How does an antibody grip a small domain whose surface mixes charges, serine hydroxyls and exposed backbone with patches of hydrocarbon? Every polar group it covers gives up water and needs a new partner. That is the problem posed by the heavy-metal-associated (HMA) domain of rat copper-transporting ATPase 1, at a site spanning a helix, several strands and nearby loops.

Target: SAITFTIDGMHCKSCVSNIESALSTLQYVSSIVVSLENRSAIVKYNASLVTPEILRKAIEAVSPGQY

Starting antibody Fv: VH: EVQLQQSGAELARPGASVKLSCKASGYTSTYSYMQWVKQRPGQGLEWIGAIFPHNGNTRYIQNFKGKATLTADKSSSTAYMQLSSLASEDSAVYYCARDELTETVVGMAYWGQGTSVTVSS VL: DIVMTQSPASLSMAIGEKVTIRCITSTDVLDELNWYQQKPGEPPKLLISEAKNLVPGVPSRFSSSGYGTDFVFTIENMLSEDVADYYCLQEGSPPYTFGGGTKLEIK

Numbering is sequential along each chain, rather than by an antibody scheme. All structures and effects on binding here come from computation, not experiment. Each variant is built on the running best, initially the starting antibody, and compared with it.

Problem: What do heavy-chain S29F and light-chain E32R do together?

Solution: The variant ranks far worse and is dropped. Heavy-chain S29 only grazes target V34 through E37, while light-chain E32 hydrogen-bonds to the backbone of target S1. The new complex cannot be modelled reliably. Added bulk or a positive charge near target K44 could be responsible.

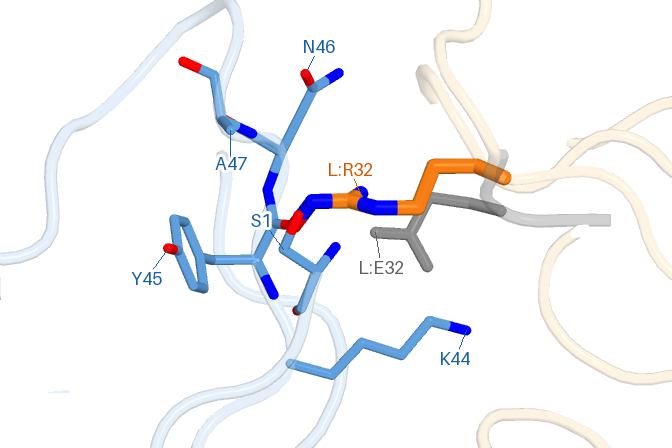
Light-chain E32R, with the old side chain gray, the new one orange, and target residues including S1 and K44 blue. Dashes in these pictures mark polar contacts in a single prediction; the description keeps to bonds found in a majority of the models.

Problem: How does heavy-chain L101D fare with light-chain D31I?

Solution: Predicted affinity decreases sharply. Heavy-chain L101 lies against target S31, I32, V33, I42 and K44, whereas light-chain D31 just brushes target S1. No dependable pose emerges, but placing a carboxylate on that largely hydrophobic patch is a plausible cost.

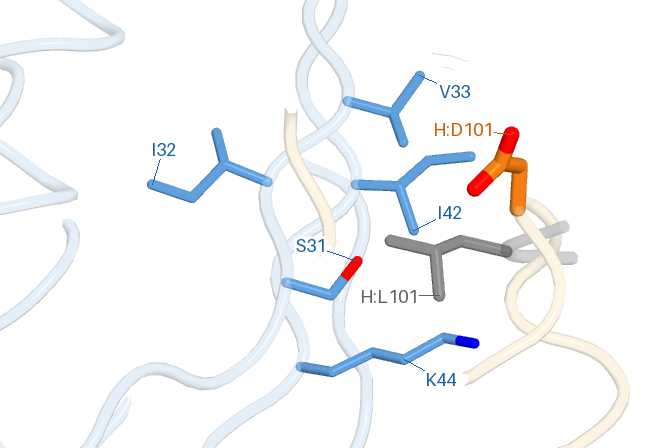
Heavy-chain L101D beside target I32, V33, I42 and K44.

Problem: What happens with heavy-chain R59N alone?

Solution: It is predicted to be strongly deleterious. The arginine hydrogen-bonds to the backbone of target V29 and S30. Asparagine is probably too short to do the same, although the variant's placement is uncertain.

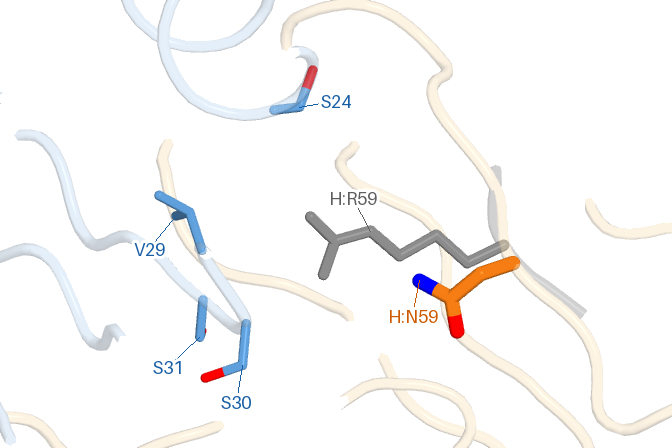
Heavy-chain R59N, overlaid on the earlier pose, near target V29 and S30.

Problem: What about heavy-chain Y31L and Y33H with light-chain E32P?

Solution: This combination ranks worse. Heavy-chain Y31 covers target V16, V34 and L36, heavy-chain Y33 hydrogen-bonds to target E20, and light-chain E32 bonds to the target S1 backbone. Without a trustworthy new structure, the loss cannot be traced to any one of them.

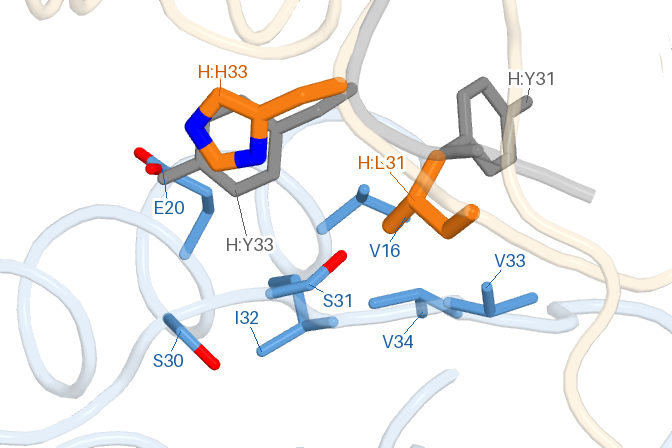
Heavy-chain Y31L and Y33H, overlaid on the earlier pose, near target V16, E20 and V34.

Problem: What does light-chain G92V do in CDR-L3?

Solution: Predicted affinity increases, making this the running best. Glycine scarcely reaches target Y28, S30 and N46, while valine rests against N46, which probably helps in this setting. Light-chain E32 also gains a salt bridge to target K44, though light-chain E50 and E91 lose hydrogen bonds to target S1 and S30, respectively.

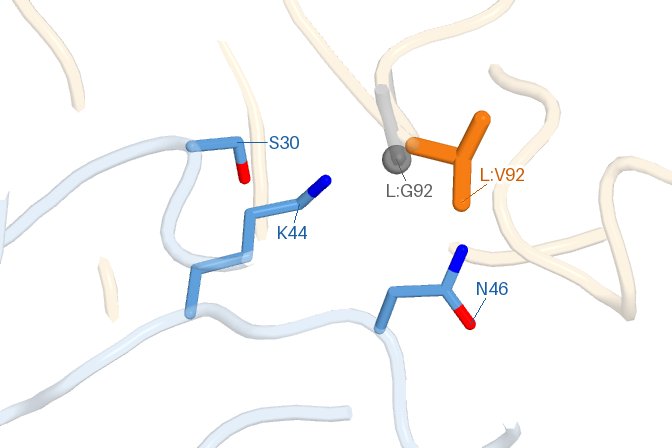
Light-chain G92V beside target S30, K44 and N46.

Problem: How do heavy-chain N57H and light-chain V29N compare?

Solution: The pair is computed to be favorable, and both carry forward. Heavy-chain H57 keeps the asparagine's hydrogen bond to target E20 and trades a bond to target S21 for packing. Light-chain V29 has no lasting contact, but N29 touches target L49 and bonds through its backbone to target N46. The light-chain E50 and E91 bonds return, while the E32 salt bridge goes. Either substitution could supply the gain.

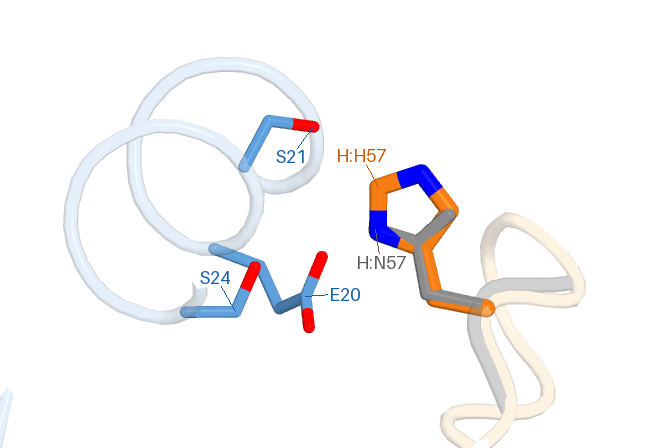
Heavy-chain N57H beside target E20, S21 and S24.

Problem: What follows from heavy-chain Y33M, R59Q and G107E?

Solution: By the model, this variant is far less likely to bind. No reliable pose is found. Methionine lacks the hydroxyl that tyrosine offers target E20, glutamine has less reach than arginine toward the target V29 and S30 backbone, and glutamate adds bulk where glycine skims target K44. Any of these might contribute.

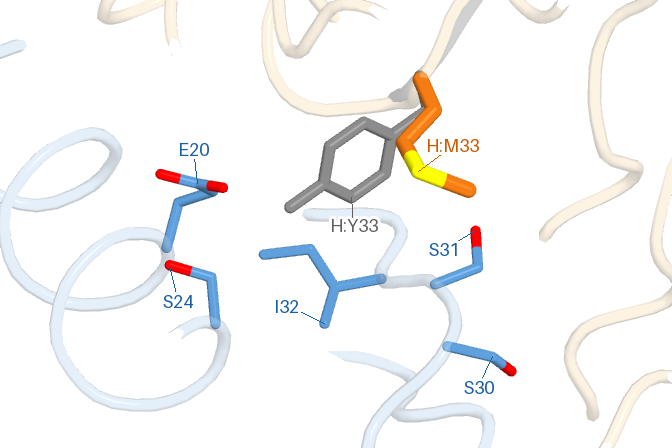
Heavy-chain Y33M, overlaid on the earlier pose, near target E20 and S31.

Problem: What is the effect of light-chain D28Q, L30G and Y96Q?

Solution: The set is computed to be unfavorable. Light-chain Q96 loses the tyrosine's packing and hydrogen bond at target S30, and light-chain G30 loses the leucine's faint contacts with target N46 and S48. Light-chain Q28 only grazes S48. New hydrogen bonds elsewhere, to target S1 and N46, apparently do not compensate.

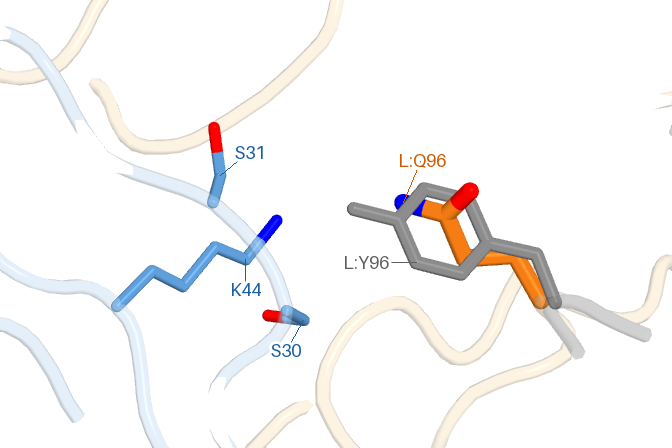
Light-chain Y96Q beside target S30, S31 and K44.

Problem: What if light-chain D28Q comes with V92G instead?

Solution: Predicted affinity decreases. Light-chain position 28 has no persistent contact before or after. The glycine gives up the valine's packing against target N46, and light-chain E91 stops packing against target K44. That points toward V92G without isolating it.

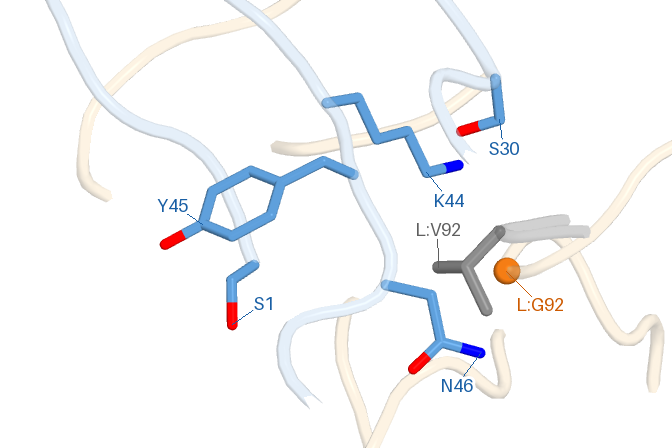
Light-chain V92G beside target S30, K44 and N46.

Problem: How does light-chain L30G behave by itself?

Solution: It ranks worse. Leucine makes only glancing contact with target N46 and S48, and glycine still brushes S48. Heavy-chain R59 loses packing at target S30, while light-chain E32 gains a bond to target S1. These small shifts do not clearly explain the result.

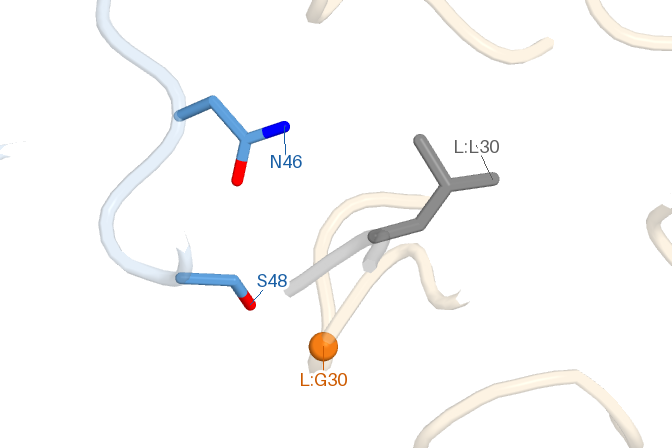
Light-chain L30G beside target N46 and S48.

Problem: And light-chain L30F together with N34R?

Solution: They are predicted to be strongly deleterious. Light-chain L30 sits at the rim of the interface, and light-chain N34 has no regular target contact. Larger side chains might disturb the loop or its support, but no dependable structure is available to show it.

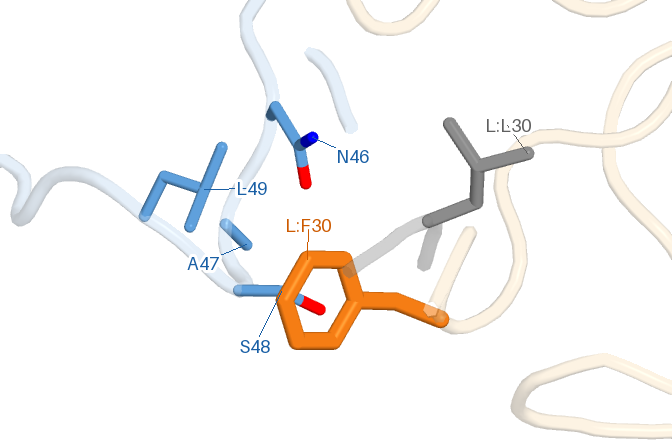
Light-chain L30F, overlaid on the earlier pose, near target N46 through L49.

Problem: What does heavy-chain H57E do alongside light-chain N29V and V92G?

Solution: The variant ranks far worse. Heavy-chain E57 replaces a hydrogen bond to target E20 with a close approach of two negative charges, which probably repel. The light-chain reversions also remove the bond and packing at target N46 and the contact with target L49, so the cost may be shared.

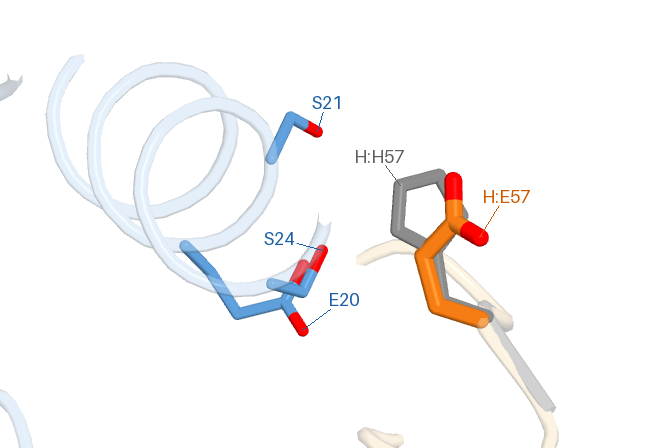
Heavy-chain H57E beside target E20, S21 and S24.

Problem: What happens when light-chain L30G, V92G and Y96Q are combined?

Solution: The trio ranks better and becomes the running best. Both glycines now hydrogen-bond through their backbones to target N46, replacing the leucine's faint contact and the valine's packing. Light-chain D28 gains bonds to target N46 and S48, and light-chain E32 regains its salt bridge to target K44, although light-chain Q96 loses the tyrosine's bond to target S30.

Each substitution has already appeared in a variant that ranks worse. Together, the smaller residues may let the two loops settle against the target in a way the earlier combinations do not.

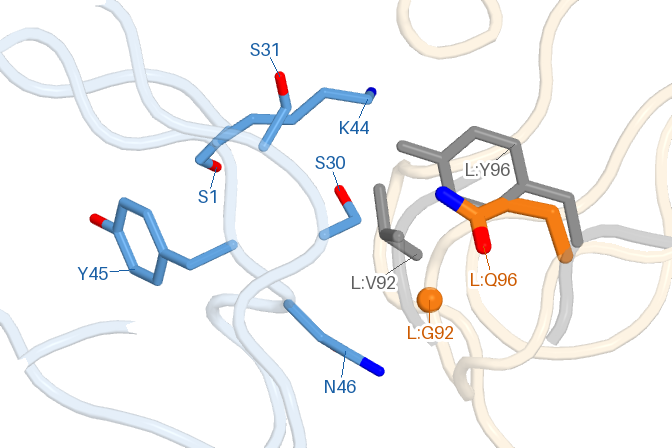
Light-chain V92G and Y96Q beside target S30, K44 and N46.

Problem: How do heavy-chain Y33P and R59H fare?

Solution: Predicted affinity decreases steeply. In the running best, heavy-chain Y33 bonds to target E20 and lies against E20, S31 and I32, while heavy-chain R59 bonds to the target S30 backbone. The new pose is unresolved, but proline cannot donate a hydrogen bond and histidine lacks arginine's length.

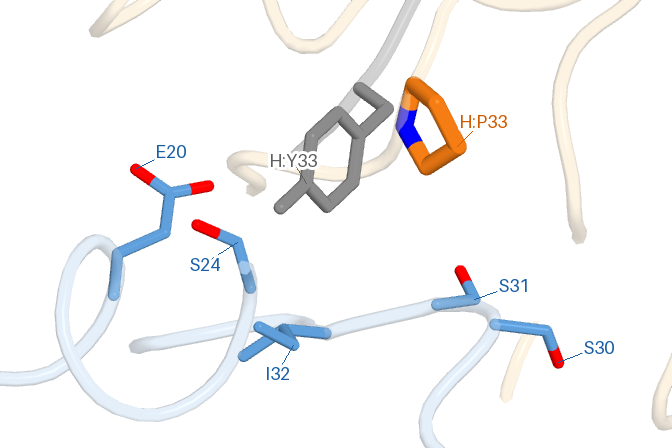
Heavy-chain Y33P beside target E20, S31 and I32.

Problem: What about two tryptophans, heavy-chain T30W and light-chain E32W?

Solution: The model makes binding far less likely. Heavy-chain T30 fits against target V33 and S35, and light-chain E32 engages target S1 and K44 through N46. Crowding and loss of the K44 salt bridge are reasonable suspects, though the variant cannot be placed with confidence.

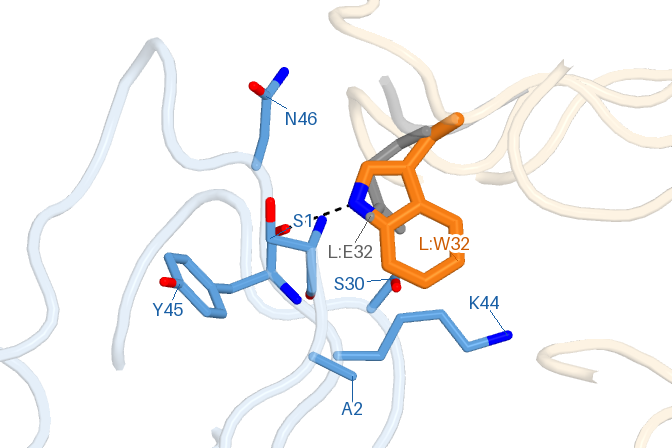
Light-chain E32W beside target S1, K44, Y45 and N46.

Problem: What does light-chain D28Q do on its own?

Solution: It is predicted to be neutral, and the aspartate stays. The backbone bond to target N46 survives, while a hydrogen bond to target S48 becomes packing, apparently an even exchange.

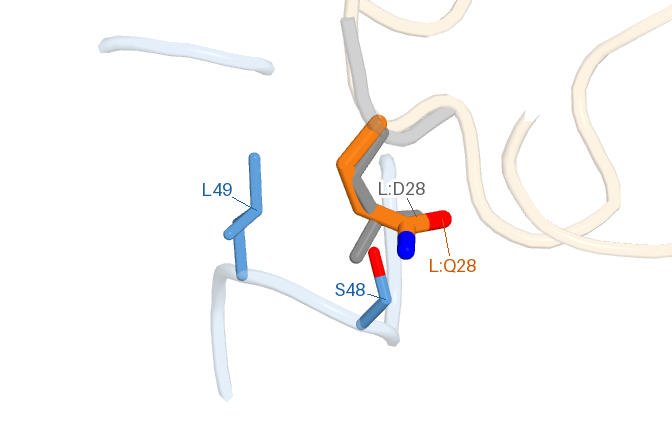
Light-chain D28Q beside target S48 and L49.

Problem: How do the conservative substitutions heavy-chain F52Y and L101V compare?

Solution: Together they are computed to be unfavorable. Valine keeps target V33 and I42 but loses the leucine's contacts with S31, I32 and K44. Heavy-chain Y52 exchanges packing at target V16 for I32 and bonds to target E20, while heavy-chain Y33 loses its own bond to E20. Reduced coverage or competition for that carboxylate could explain the decline.

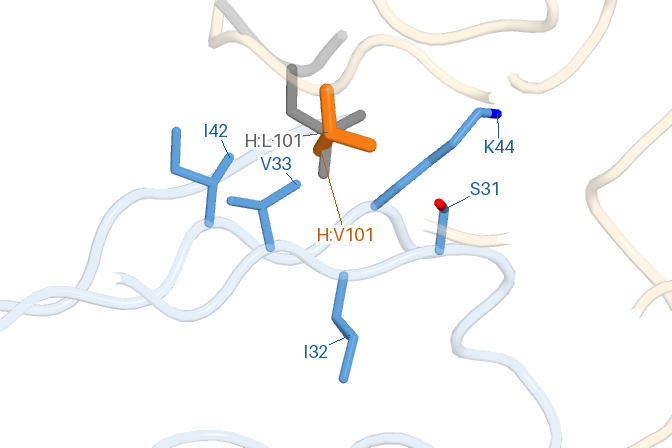
Heavy-chain L101V beside target S31, I32, V33, I42 and K44.

Problem: What results from heavy-chain Y33N and D99T with light-chain D28S?

Solution: This variant ranks far worse. Heavy-chain N33 leaves target E20 and bonds instead to target S30, S31 and I32, while heavy-chain T99 retains a bond to S31. Light-chain S28 loses the bonds to target N46 and S48. Heavy-chain F52 and H54 also release target V16 and K13, respectively, suggesting that new bonds along the strand cannot repay losses on the helix and loop.

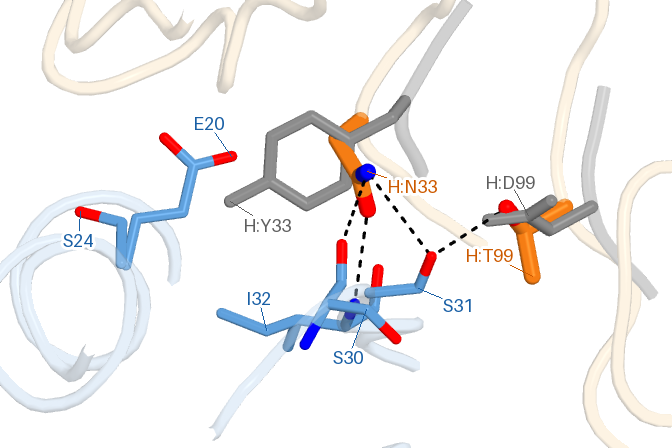
Heavy-chain Y33N and D99T beside target E20, S30, S31 and I32.

The overall best design carries heavy-chain N57H and light-chain V29N, L30G and Y96Q, with light-chain position 92 back at glycine. It ranks far better than the start, and its interface is predicted with confidence.

Final design: VH: EVQLQQSGAELARPGASVKLSCKASGYTSTYSYMQWVKQRPGQGLEWIGAIFPHNGHTRYIQNFKGKATLTADKSSSTAYMQLSSLASEDSAVYYCARDELTETVVGMAYWGQGTSVTVSS VL: DIVMTQSPASLSMAIGEKVTIRCITSTDNGDELNWYQQKPGEPPKLLISEAKNLVPGVPSRFSSSGYGTDFVFTIENMLSEDVADYYCLQEGSPPQTFGGGTKLEIK

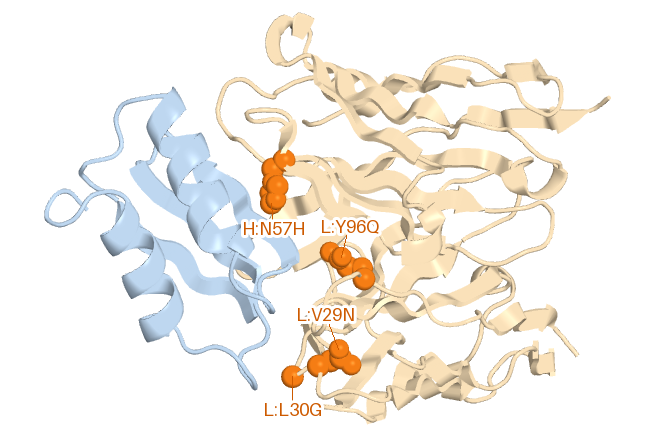
The final complex, with the target pale blue, the binder pale orange, and side chains that differ from the start as orange spheres.

So what does this target want? Along its helix, the predictions favor hydrogen-bond donors around target E20, supplied by heavy-chain Y33, N55 and H57, with heavy-chain H54 at target K13 and S17 and the aromatic heavy-chain Y31 and F52 over target V16. On the strands, they favor a hydrophobic side chain with leucine's reach at heavy-chain 101. The target S30 backbone suits the long donor of heavy-chain R59.

In the light chain, the predictions favor acidic E32, E50 and E91 around target S1 and K44, and backbone bonds to target N46 from positions 28, 30 and 92. Glycines at light-chain 30 and 92 are favored as a package with Q96, so such substitutions need judging together.

The model argues against shortening heavy-chain R59. With less certainty, because the evidence comes from combined substitutions, it also disfavors replacing heavy-chain Y33 or light-chain E32, and placing a negative charge beside target E20 or on the hydrophobic patch around target V33 and I42.